Designing a minibinder against TusD

A phenylalanine on a surface helix, with a leucine and a methionine along the same face, marks this site on TusD, a sulfurtransferase complex subunit from Gammaproteobacteria. The starting minibinder had 63 residues and laid two helices against the site. Every structure and binding effect described here was predicted by computation, and none was measured.

Target sequence: MKVLVIVNHAPWGGTLGLTALRLSRAMAADGLQLAAVFFREEGVYQCQPGRTSDAGTPDLATAWGELARECGVPLLLCSSASQRRLPSPPANDFREAGLAEVFELMEGCDRVVSF

Starting binder: SKELAEEMIKFLISSLREMIKDGEDYEEEFEESIEVLKKILSPEEIKILEKKVQEVIEEAESQ

This is the structural model for those sequences.
């Protein structure tokens, strides 16, 4: 089973960003193929390292990067959201992608899961 | 699949709403996306998509 994960929520304001990460890790551990993780809207902020998190909560940008490297999962930022919201292009495990690329990835997937 | 086609349509429509809301010039990216979707979706699904796109544009223009 091949899955595309979409992340809409910012790394702050609750636990939804961490939930997305934990469930993505669980899907990979269960043998599901993650085609990519696509960050849109406020979710693009999850690429920013050094964000303060609650006690015991990992830095989400670092944790996503670990997942990407361990499982070979591309981390994609919505180009328009990234350009609107981020001060500079990403300099880590994340890269920008347009809607056309996302649709091509979706075609190869059995499911799309959104957070 | 039919479920996947529904997700693609929903994803494009929500993206269009966001681009319009933010005042972006959406036509070029929308046209590129439609060209990709024509290779994936059936003619019937494209017809549904085009109807929904028109509804979004009309809603945005009714001020």
């Amino acid at each position: 089973m091949k899955v595309l994960v979409i992340v809409n929520h910012a790394p702050w304001g609750g636990t939804l960003g961490l939930t997305a990460l934990r469930l993505s890790r669980a899907m990979a551990a269960d043998g599901l193929q993650l085609a990519a993780v696509f960050f849109r809207e406020e979710g693009v902020y999850q690429c920013q390292p050094g964000r303060t998190s609650d006690a015991g909560t990992p830095d989400l940008a670092t944790a996503w990067g670990e997942l990407a490297r361990e499982c070979g999962v591309p981390l994609l930022l919505c180009s328009s959201a990234s350009q609107r919201r981020l001060p500079s292009p990403p300099a880590n495990d994340f890269r920008e992608a347009g809607l056309a690329e996302v649709f091509e990835l979706m075609e190869g997937c059995d499911r799309v899961v959104s957070f | 699949s039919k479920e996947l086609a529904e997700e693609m349509i929903k994803f494009l429509i929500s993206s269009l709403r966001e681009m319009i809301k933010d005042g972006e010039d959406y036509e070029e990216e929308f046209e590129e996306s439609i060209e990709v979707l024509k290779k994936i979706l059936s003619p019937e699904e494209i017809k549904i998509l085009e109807k929904k796109v028109q509804e979004v544009i009309e809603e945005a223009e009714s001020q």

Each design altered the binder and was compared with the baseline, the best design up to that point.

1. With D22->H/E24->Q, the binder was predicted to bind more tightly. Both acids, at the end of helix 1 and in the following loop, had formed salt bridges with target R84. H22 still packed against R84, while Q24 lay against target S80 and R84, hydrogen bonding to the S80 backbone and to R84. Binder M19 also reached S80. Close neutral contacts may have suited this edge better than charge pairs, though the two effects could not be separated. This became the baseline.

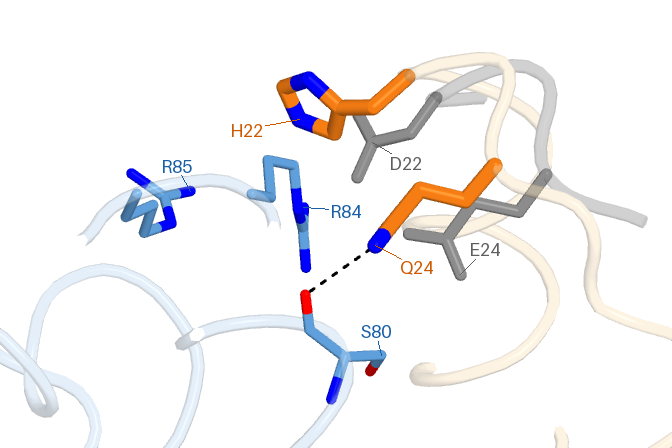
D22->H/E24->Q near target S80, R84 and R85, with old side chains gray, new ones orange and target residues blue. Dashes in these pictures mark polar contacts in a single prediction; the text counts only contacts that most of the models share.

2. E18->H/S33->F made the modelled interaction much weaker. On helix 1, E18 had touched the like-charged target E41; on helix 2, S33 had rested against target F103. The variant could not be placed reliably, so its contacts were unknown. A ring in place of the small serine may have crowded the interface, but either substitution could have been responsible. Both were dropped.

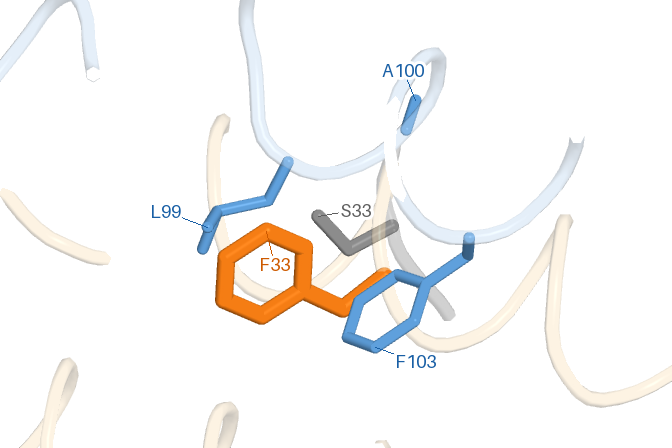
S33->F laid onto the baseline pose, with target L99, A100 and F103.

3. F11->L, midway along helix 1, was predicted to be helpful. The phenylalanine had reached target I6, F38 and R40 on the strands, and L99, V102 and F103 on the helix. Leucine kept F38, R40, L99 and F103. Elsewhere, binder I40 gained target F103, while binder S15 and E29 stopped packing on L99 and binder V36 left target E104. The smaller hydrophobic side chain perhaps let the helices settle more comfortably, despite the lost contacts. It was carried forward.

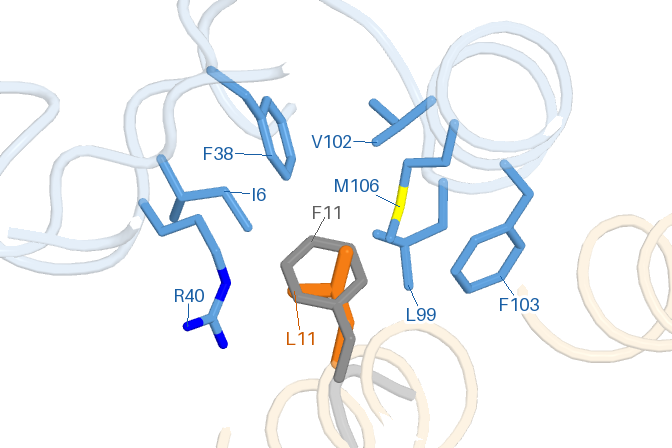
F11->L among target I6, F38, R40, L99, V102, F103 and M106.

4. L4->I left predicted binding about the same. Near the start of helix 1, leucine had packed against target M106. Isoleucine did too, and extended to target C109, D110 and R111, while binder Q24 lost its hydrogen bond to the target S80 backbone. Either hydrophobic shape seemed adequate. The baseline kept L4.

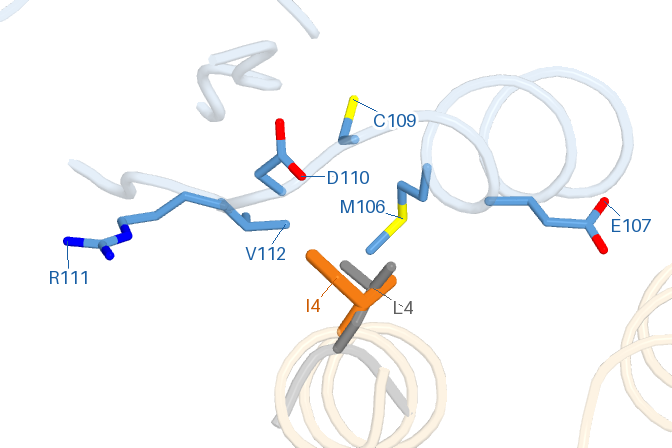
L4->I beside target M106, E107 and C109 through V112.

5. For L4->E, the prediction was much weaker binding. Glutamate only grazed target M106, C109, D110 and R111. Binder E7 and L11 picked up M106, but L11 lost target F38 and L99. Replacing a hydrophobic contact with an acid near target D110 probably cost both packing and charge compatibility. The substitution was discarded.

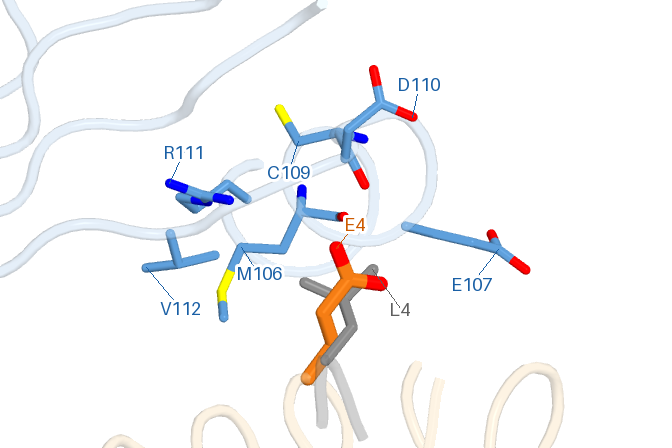
L4->E beside target M106, E107 and C109 through V112.

6. E7->D was predicted to be harmless, with no clear gain. This helix 1 glutamate had only brushed target M106 and V112, and the shorter aspartate packed against V112. The charge was unchanged, and side-chain length seemed to matter little at this margin. E7 stayed.

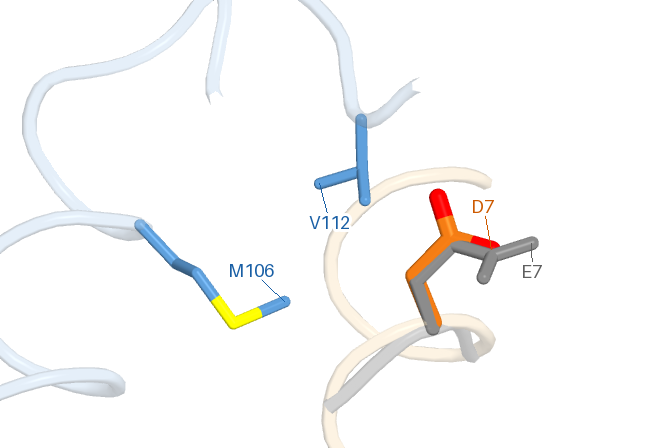
E7->D next to target M106 and V112.

7. The modelled interaction got weaker with V36->I. On helix 2, valine had sat against target A100, and isoleucine also reached target F103 and E104. However, binder I40 lost F103, and binder L11 exchanged target F38 and L99 for I6 and M106. The added methyl group may have nudged the binder out of its better seating. Valine was retained.

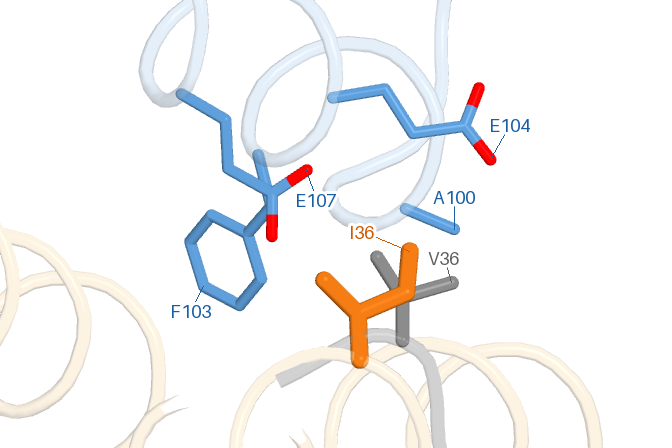
V36->I facing target A100, F103, E104 and E107.

8. M8->L was predicted to be very harmful. The helix 1 methionine had spanned target F103, M106 and E107, and the leucine variant yielded no trustworthy arrangement of the complex. Since both residues are hydrophobic, shape was the likelier cause: a flexible, unbranched chain can fit where a branched one cannot. The baseline kept M8.

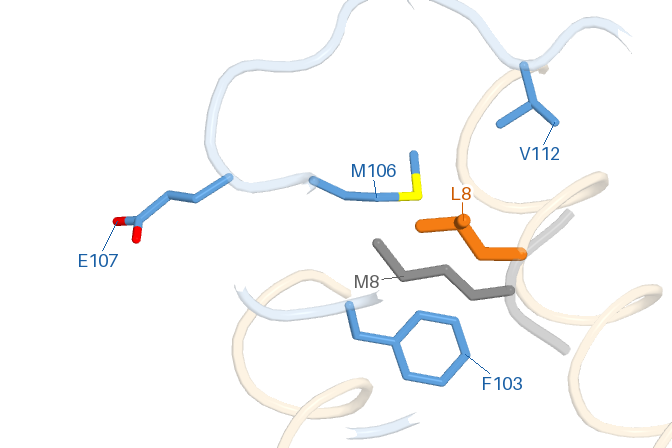
M8->L with target F103, M106, E107 and V112.

9. Predicted binding hardly moved with E32->Q. Acid and amide alike made only glancing contact with target A100 from helix 2, although binder L4 gained target E107. The charge at this peripheral position seemed unimportant, and the substitution was not kept.

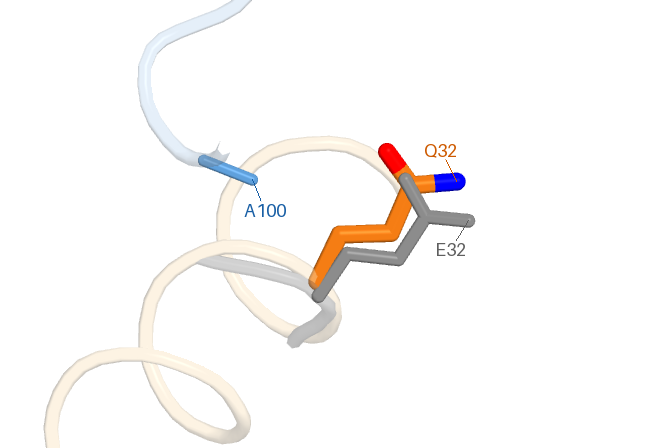
E32->Q near target A100.

10. The design carrying S33->I was predicted to bind far more weakly. Serine had touched target F103, and isoleucine touched both F103 and L99. Binder L4 gained target E107, while binder Q24 lost its bond to the target S80 backbone. These contacts did not readily explain so large a loss. Limited room at position 33 was a plausible reading, and would also fit the phenylalanine in design 2. Serine stayed.

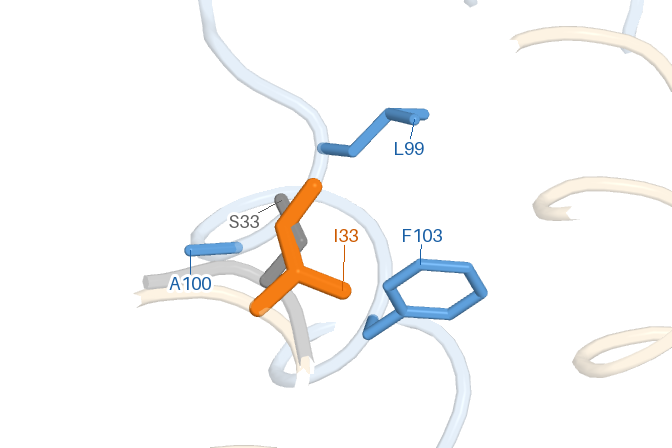
S33->I against target L99, A100 and F103.

11. E18->L/L37->E weakened the modelled interaction sharply. The pair removed an acid beside target E41 and put another on helix 2, where L37 had packed against target F103. No dependable model of the complex emerged. A charge against the aromatic ring was a likely liability, but this design could not apportion the loss. Neither substitution went forward.

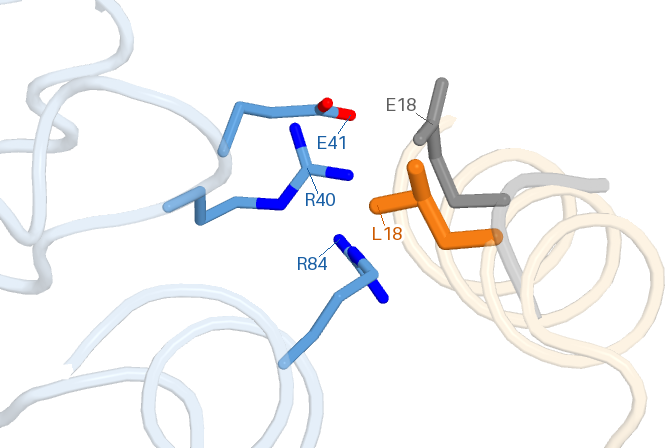
E18->L laid onto the baseline pose, with target R40, E41 and R84.

12. S14->M made no appreciable difference to predicted binding. The helix 1 serine had hydrogen bonded to target R40, whereas methionine packed against it. Arginine offers both a polar tip and a hydrocarbon stem, so one kind of contact may have compensated for the other. The baseline was unchanged.

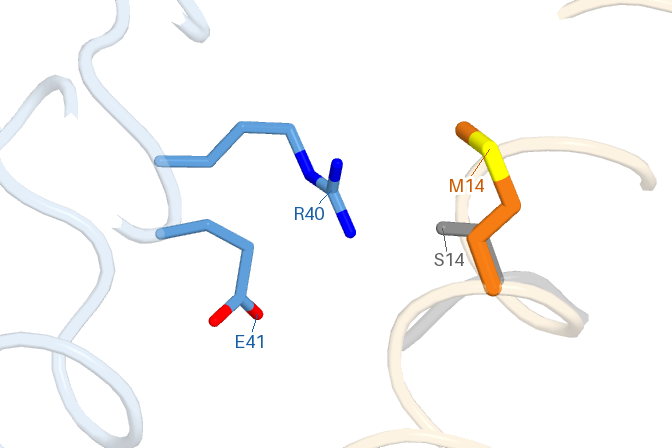
S14->M beside target R40 and E41.

13. With S15->T, the modelled interaction got stronger. This helix 1 serine had been only loosely in touch with target R40 and L99, while threonine packed against L99. Its extra methyl group probably filled a small gap beside the leucine without sacrificing the hydroxyl. This design became the baseline.

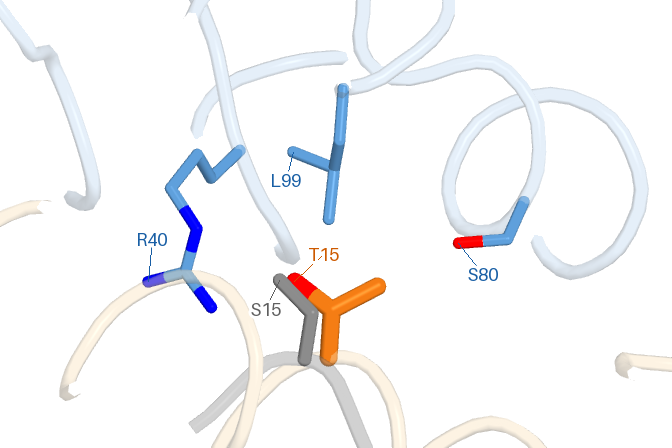
S15->T among target R40, S80 and L99.

14. L37->D was predicted to be severely harmful. Leucine had covered part of target F103, and with aspartate the binder could not be positioned with any certainty. This single substitution suggested that an acid was a poor replacement for that hydrophobic contact, and that L37->E could have accounted for design 11. Leucine was retained.

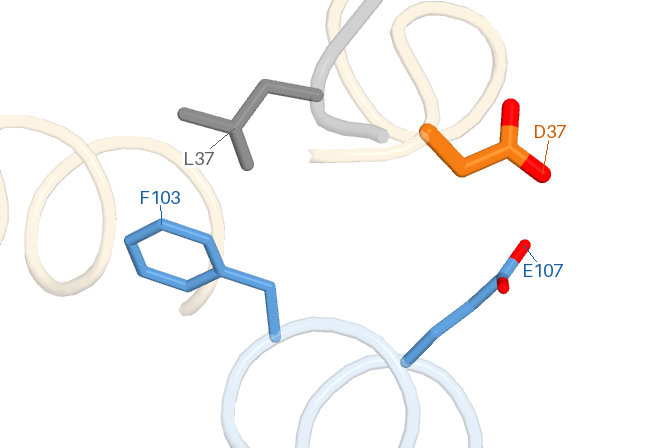
L37->D laid onto the baseline pose, with target F103 and E107.

15. L4->K/V36->A gave weaker predicted binding. Lysine traded the packing on target M106 for hydrogen bonds to the backbone of target M106, E107 and C109, and alanine still touched target A100. Binder E7 gained M106, but binder L11 and S33 lost target F103, and binder E29 lost its hydrogen bond to the target L99 backbone. The new polar contacts apparently did not make up for these losses, although neither substitution was tested alone. Both were dropped.

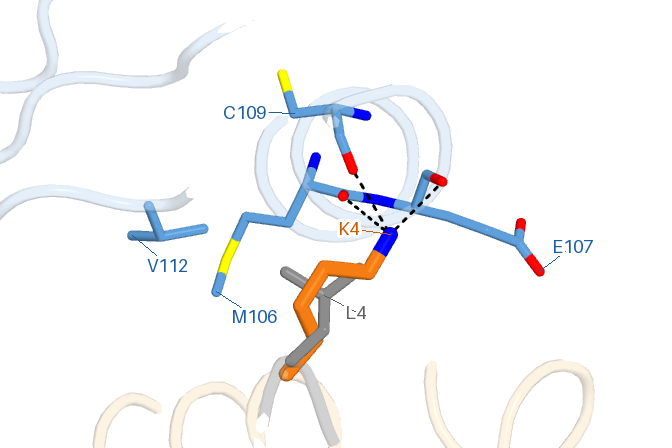
L4->K near target M106, E107, C109 and V112.

16. E18->V was predicted to be neutral. Glutamate had pressed against target E41, and valine only skimmed E41 and R84. Any relief from charge repulsion may have been offset by reduced packing. Losing this acid was thus tolerable, which pointed further toward positions 33 and 37 in designs 2 and 11, though histidine and leucine at 18 were never isolated. E18 stayed.

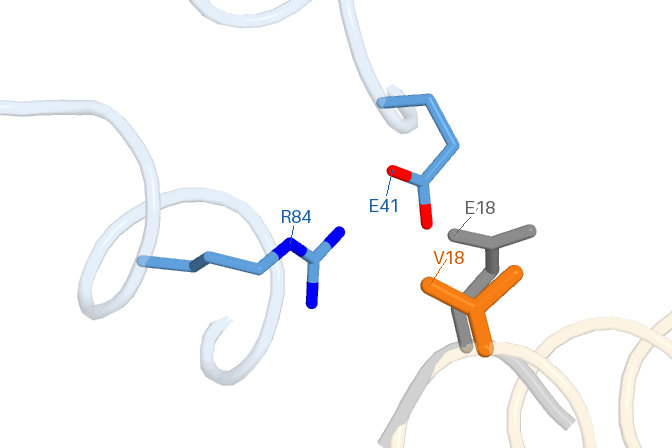
E18->V near target E41 and R84.

The best design overall was design 13, carrying F11->L/S15->T/D22->H/E24->Q. It was predicted to bind far more tightly than the starting binder, with a confidently modelled interface.

Final binder: SKELAEEMIKLLISTLREMIKHGQDYEEEFEESIEVLKKILSPEEIKILEKKVQEVIEEAESQ

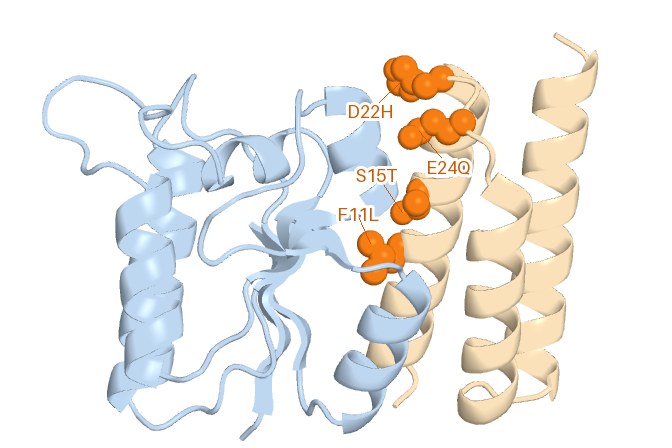
The final complex, with the target pale blue, the binder pale orange and side chains that differ from the start as orange spheres.

The predictions favored a closely fitted, largely hydrophobic surface around target L99, F103 and M106. Binder M8, L11, L12, S33, L37 and I40 surrounded F103, with L11 also reaching target F38, R40 and L99. Methionine was preferred to leucine at binder position 8, and leucine to phenylalanine at 11. Position 37 favored leucine, and position 4 accepted leucine or isoleucine against target M106. Threonine at 15 suited target L99, and the neutral pair H22 and Q24 suited the edge at target S80 and R84. Binder positions 7, 14, 18 and 32 each tolerated the single substitution tried there.

The models argued against acids at binder positions 4 and 37, branching at 8, and added bulk at 33 or 36. At this site, predicted binding appeared to depend more on fit than on how much of the target a side chain touched.